An isoleucine on a helix near the N terminus of Mycobacteriaceae thioredoxin is the landmark of this site, and the second helix of a 64-residue minibinder gathers around it. All structures and binding outcomes here are computational estimates, and none has been measured.

Target: MTTQDITAERFNETIINNEIVLVDFWASWCGPCRAFAPTFAASSEKHPDVVHAKVDTEAEQQLAAAADIRSIPTLMAFKKGKLVFNQAGALPPAALEELVQKVKEFDIDAAMAEQENGQPE

Starting binder: QFFFSKQMEKGIKLAAYMIKEAIKEYKEKKKSGGSKKELKKILKMIIYLIKNKKYYKKMYKLFQ

This is the structural model for those sequences.
């Protein structure tokens, strides 16, 4: 097992207790969501240090509304509990791999320090 | 993709929801006799989420 189906009740702890979390917002009626699922699963096998969470937007309508999900699939990435990536649409395998690498390399602490002192890089 | 002002606005809204749910969890756990350790863990999460919301607000203002 490498992907996690999570409920709204587990959303907070999942995001907060793990350094990197990817969240795939999906629904069973969504063909592109089902087509993306194997790509997301393969990424979870390759990156066991990254949580790959799935949220069923039909089951978790309030969470989906709070996340302002307007189309599915939508992929979000959180690092140290902070939203750092949000994009509607599936990603091809190479693009998803590049995203994982960029999130691992992203220095959120340095970015936060720069914002507190002034302009972004 | 990264830190656009619209993305930070989504972060603020999501953080507000997460904080509301964490406070609800704290109150329910306290009423059901939750342990001191469990309650402290939820409080730490609430504090962290509040800090995240402040971060998103700072970023949002910088891009206005």

That landmark is the target's Ile16. The binder's first helix lies beside it, across the target's Phe11, Ala66, Ala67 and Phe78. Each step changes the parent, the best binder so far, and is judged against it.

Leu14Glu/Tyr55Arg sharply decreases predicted affinity, and no reliable pose emerges. In the parent, first-helix Leu14 sits against the target's Phe11, Ala66, Ala67 and Phe78, while second-helix Tyr55 meets target Lys82 and Met112. Burying a carboxylate in that nonpolar patch is probably costly, though placing arginine near a lysine could also hurt.

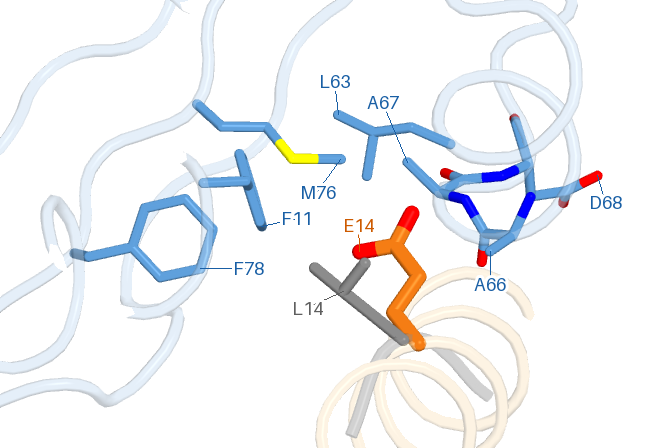
Leu14Glu overlaid on the earlier pose near target Phe11 and Phe78, with the old side chain gray, the new one orange and target residues blue. The close-ups each come from a single predicted structure, whose polar contacts are dashed; the text follows the consensus of the predictions, so the two can differ.

With Ala22Glu/Lys41Gln, predicted affinity decreases steeply and the binder's placement becomes uncertain. Ala22 only grazes target Asn12 and Lys41 has no stable partner, so lost contacts do not explain this. Glutamate may be too large for position 22.

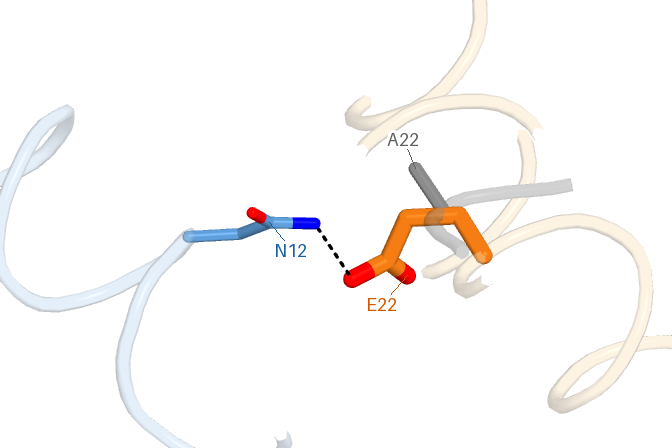
Ala22Glu beside target Asn12.

Gln7Val/Ala22Gly greatly increases predicted affinity and becomes the parent. On the first helix, Gln7 gives up hydrogen bonds to target Asn86, and valine rests on the target's Leu83 and Val84, a nonpolar stretch of strand that plausibly suits it better. Gly22 still just brushes target Asn12. The binder's Phe2 and Phe3 also gain target Phe106 and Ile108, respectively, but neither change can be credited alone.

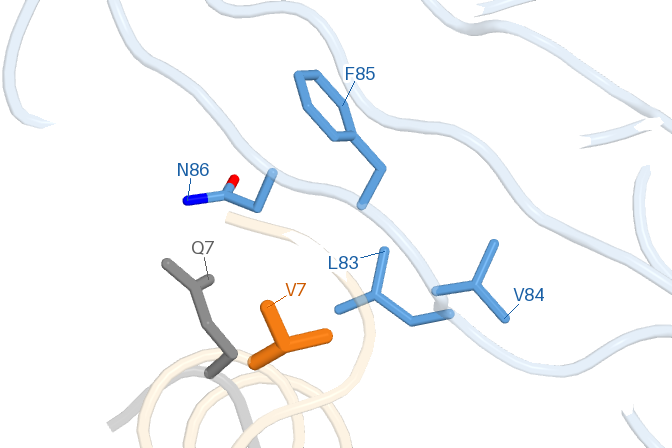
Gln7Val beside the target strand from Leu83 to Asn86.

Gln1Val/Phe3Tyr/Lys13Arg/Met45Leu brings a large decrease in predicted affinity. Phe3, in the N-terminal loop, lies on the target's Val84, Phe106, Ile108 and Ala111, whereas tyrosine finds no lasting contact, nor does Val1. The binder's Phe2 loses partners too. Arg13 forms a salt bridge with target Asp68 but approaches target Arg70, and Leu45 stays on target Ile16. The loosened loop is a likely cause.

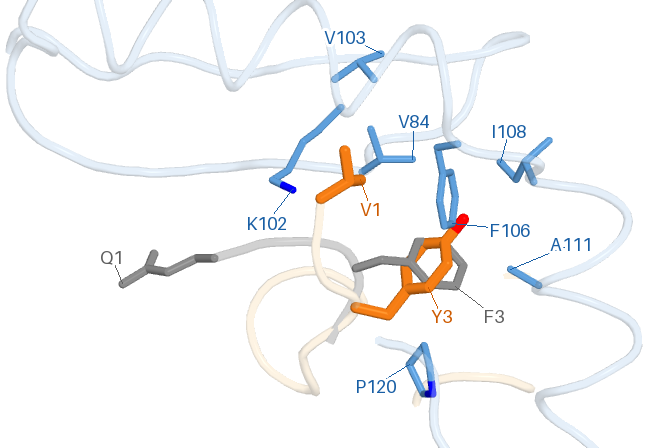
Phe3Tyr and Gln1Val with target Val84, Phe106 and Ile108.

Predicted affinity decreases heavily with Leu49Ala/Asn52Tyr/Leu62Gln/Phe63Trp, which yields no dependable pose. These second-helix changes shorten Leu49 where it covers target Ile16, replace Asn52's hydrogen bonding to target Gly81 and Lys82, and make Leu62 polar beside target Gln115. Phe63 has no regular partner. Their effects cannot be separated.

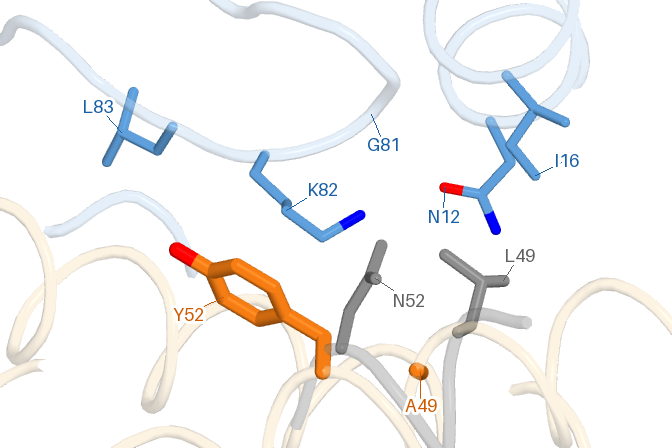
Asn52Tyr and Leu49Ala near target Ile16, Gly81 and Lys82.

For Phe3Asn/Gly11Ala, predicted affinity decreases. Small, polar Asn3 leaves the hydrophobic surface that phenylalanine covers. Ala11 reaches target Leu83, but neighbouring Lys10 loses that residue and its hydrogen bond to target Ala67, so the added methyl may also disturb the fit.

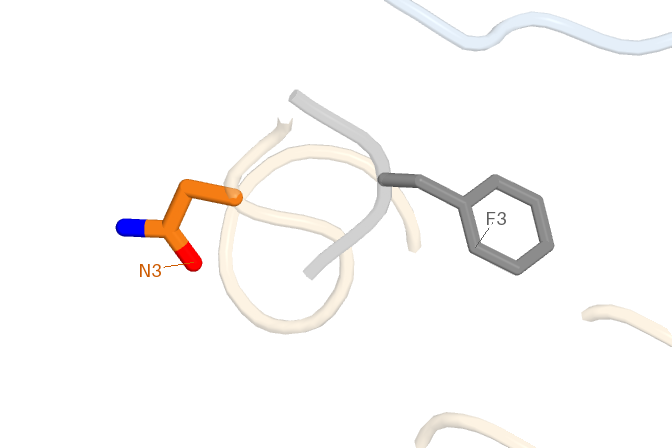
Phe3Asn, with the old binder overlaid on the new pose and no target residue near enough to draw.

Gln1Phe/Phe2Ile/Leu14Tyr/Tyr55Lys decreases predicted affinity drastically, leaving the pose unresolved. Gln1 is peripheral, but the parent's Phe2 nestles among the target's Val84, Phe85, Leu99, Lys102, Val103 and Phe106. Isoleucine may underfill that hollow, tyrosine may crowd Leu14's patch, and lysine removes the ring that lies on target Met112.

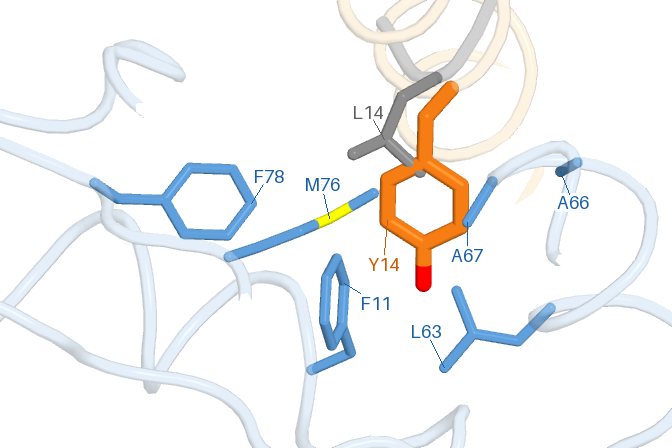
Leu14Tyr overlaid on the earlier pose near target Phe11, Ala67 and Phe78.

Phe2Leu/Met59Tyr also decreases predicted affinity. Leucine keeps most of Phe2's partners but falls short of target Leu99. On the second helix, Tyr59 retains target Met112 and Gln115 and adds a hydrogen bond to the Met112 backbone. Any benefit may be outweighed by the emptier hollow and by Lys13 losing target Ala65 and Ala66.

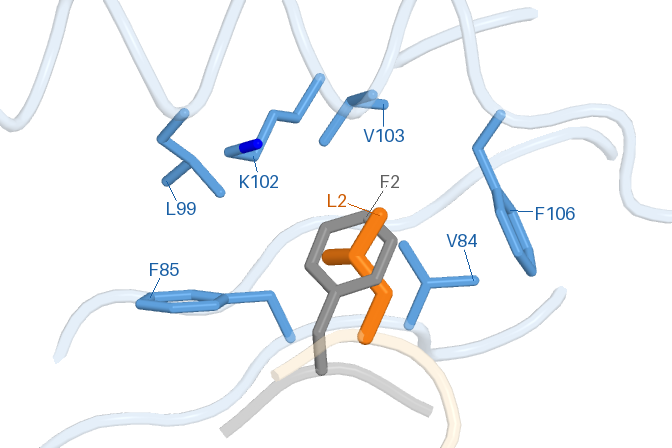
Phe2Leu among target Phe85, Leu99 and Phe106.

A decrease in predicted affinity follows Phe2Leu/Val7Ala/Lys10Leu/Tyr48Ile. Leu2 holds only target Val84 and Phe106, while Ala7 keeps valine's partners. Leu10 cannot make lysine's hydrogen bonds to target Ala67 and Asn86. Ile48 still meets target Ile16 but loses tyrosine's bonds to target Lys80 and Lys82. Thinner packing and fewer polar links may both contribute.

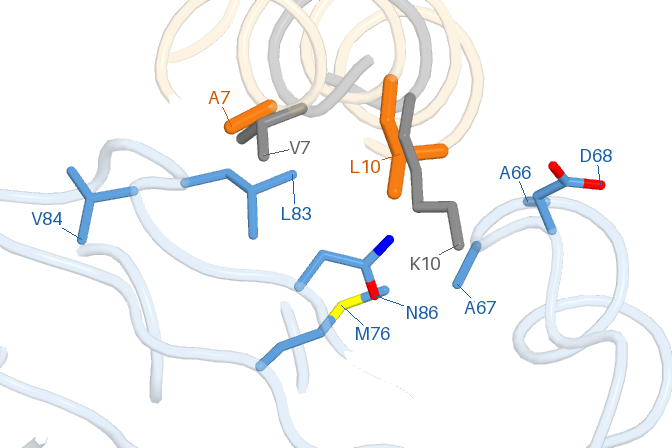
Lys10Leu and Val7Ala near target Ala67, Leu83 and Asn86.

Under Phe3Glu/Lys13Gly/Tyr48Met/Phe63Arg, predicted affinity decreases. Charged Glu3 leaves its nonpolar patch, and Phe2 again loses partners, suggesting that the two rings support each other. Gly13 scarcely reaches target Ala66, and Met48 keeps only target Ile16. Arg63 gains a hydrogen bond to target Gln115, apparently too little to compensate.

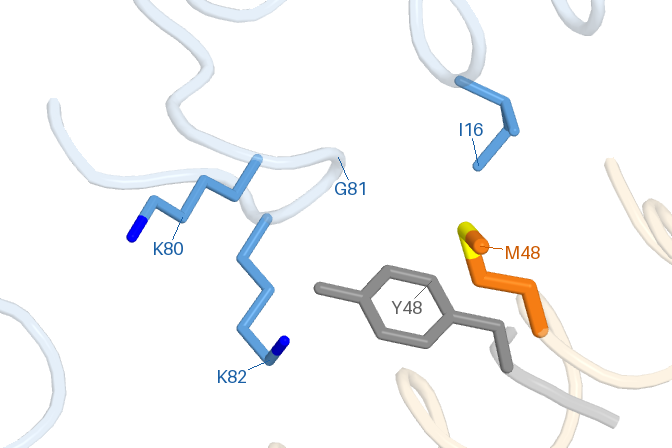
Tyr48Met with target Ile16, Lys80 and Lys82.

Glu21Leu/Leu62Glu leaves predicted affinity essentially unchanged, and the parent is kept. Leu21 settles against target Asn12, which glutamate only skims, while Glu62 largely withdraws from target Gln115. Either these edge contacts matter little or the changes cancel.

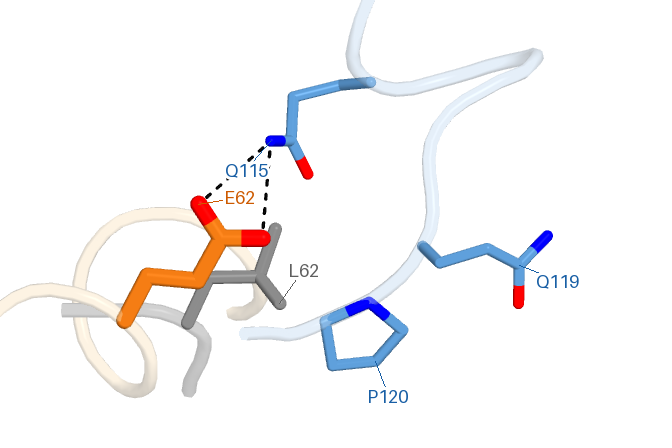
Leu62Glu near target Gln115 and Gln119.

Gln1Thr/Val7Ile/Tyr17Glu/Leu49Phe causes a severe decrease in predicted affinity, with no credible pose. The parent's Tyr17 spreads over the target's Gln62, Leu63 and Ala66, cover that glutamate is unlikely to replace. The larger Ile7 and Phe49 might also crowd the target's strand and Ile16, respectively.

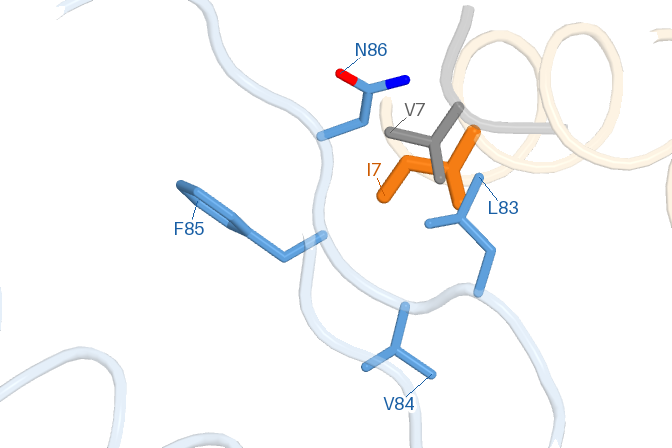
Val7Ile beside target Leu83, Val84 and Phe85.

Predicted affinity decreases sharply for Phe2Glu/Gly22Tyr, and again the binder cannot be placed with confidence. Glutamate brings charge to Phe2's largely hydrophobic hollow, and tyrosine adds bulk beside target Asn12. Either could be responsible.

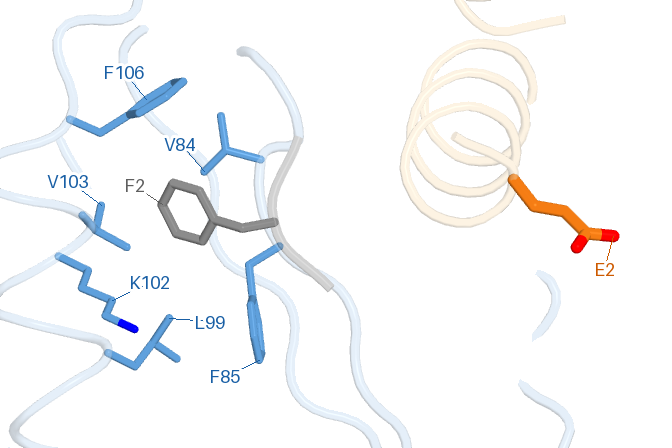
Phe2Glu overlaid on the earlier pose among target Phe85, Leu99 and Phe106.

Asn52Tyr/Leu62Ala decreases predicted affinity by a wide margin. Tyr52 trades hydrogen bonds with target Gly81 and Lys82 for one to the target's Leu83 backbone, and the binder's Tyr56 loses its packing there. Ala62 lets go of target Gln115. Since weakening that contact was tolerated earlier, the bulky ring at 52 is the likelier cause.

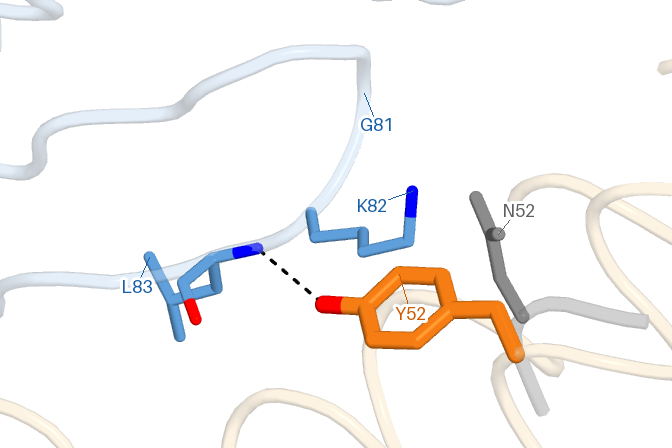
Asn52Tyr with target Gly81, Lys82 and Leu83.

Phe2Leu/Tyr56Asn produces a large decrease in predicted affinity. This time Leu2 makes no sustained contact. Tyr56 lies on target Lys82 and Leu83 and hydrogen-bonds to the latter's backbone, whereas asparagine hardly reaches Lys82. Losing nonpolar contact on both the loop and the second helix may compound the cost.

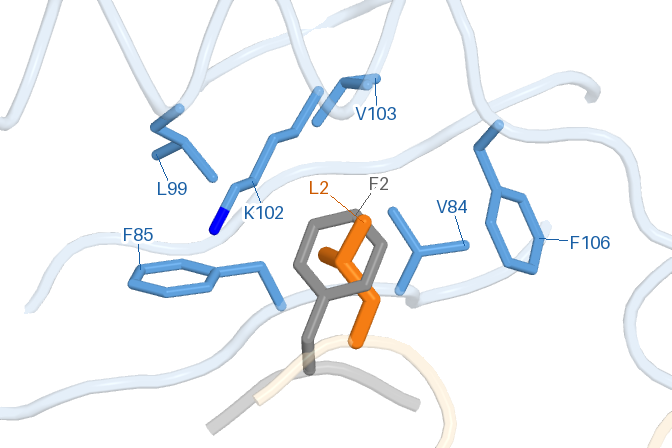
Phe2Leu with target Val84, Phe85 and Phe106.

With Met45Val/Met59Tyr, predicted affinity decreases. Val45 keeps target Asn12 and Ile16, and Tyr59 again bonds to the target's Met112 backbone. As in the earlier Met59Tyr step, the binder's Lys13 loses target Ala65 and Ala66, hinting that the ring shifts the binder.

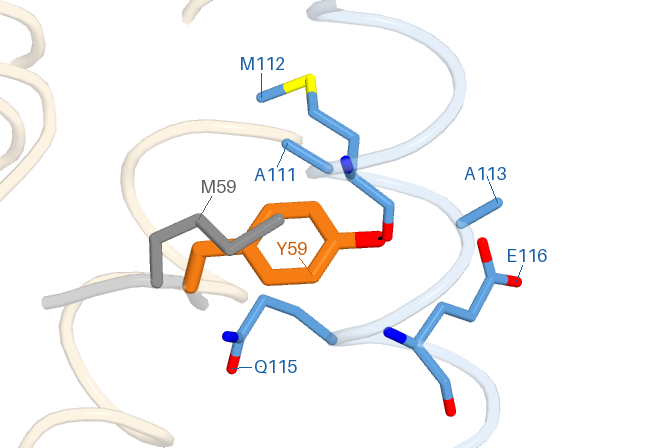
Met59Tyr near target Met112 and Gln115.

Gln1Met/Met45Ile/Tyr56Val/Phe63Val increases predicted affinity and is carried forward. Ile45 adds target Glu13 to Asn12 and Ile16, Val63 reaches target Gln115, and Met1 merely brushes target Phe85. Val56 keeps target Lys82 but gives up Leu83, so tyrosine's hydrogen bond is dispensable here. The binder's Asn52 gains a bond to the target's Lys80 backbone, although Lys10 loses its bond to target Asn86. Compact branched side chains may seat the second helix better, but no change is isolated.

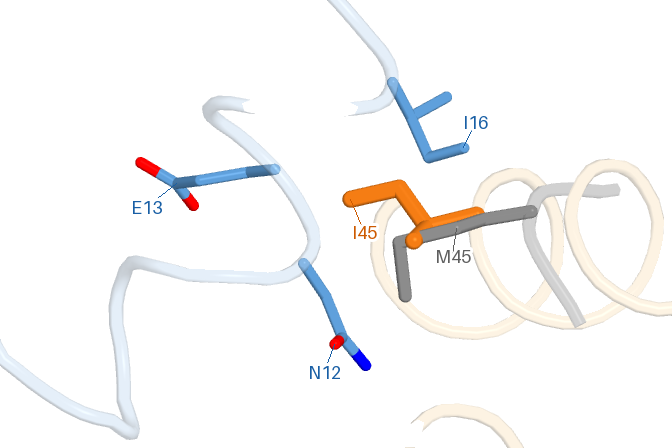
Met45Ile with target Asn12, Glu13 and Ile16.

This is the best design overall, with a confidently modelled interface and predicted affinity far above the start. It carries Gln1Met/Gln7Val/Ala22Gly/Met45Ile/Tyr56Val/Phe63Val.

Final binder: MFFFSKVMEKGIKLAAYMIKEGIKEYKEKKKSGGSKKELKKILKIIIYLIKNKKYVKKMYKLVQ

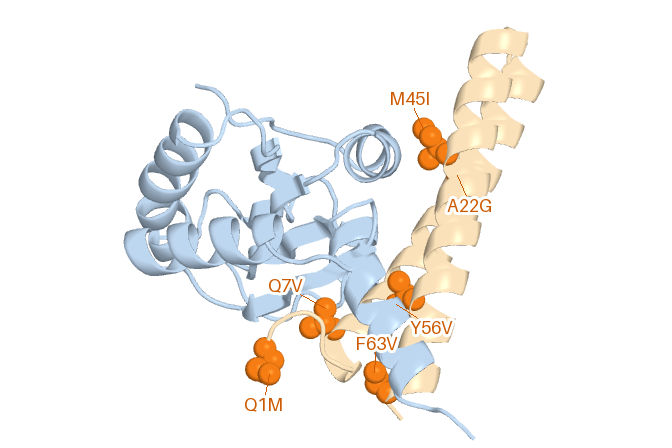
The final complex, with the target pale blue, the binder pale orange and side chains that differ from the start as orange spheres.

Although every step combines changes, the predictions favor a mostly hydrophobic interface. Binder positions 2 and 3 suit phenylalanine against the target's Val84, Phe85 and Phe106, with valine at 7 on the strand. Leu14 and Tyr17 cover the patch around target Ala66, and Ile45, Tyr48 and Leu49 surround target Ile16. Lys10 and Asn52 supply hydrogen bonds to the target backbone, while Tyr55 and Met59 rest on target Met112. Position 22 fares best small, and valine suffices at 56.

The predictions disfavor charge at binder positions 2, 3, 14 and 17, smaller side chains in place of the loop's phenylalanines, and tyrosine at 3, 52 or 59. An added hydrogen bond or salt bridge does not appear to repay lost nonpolar packing.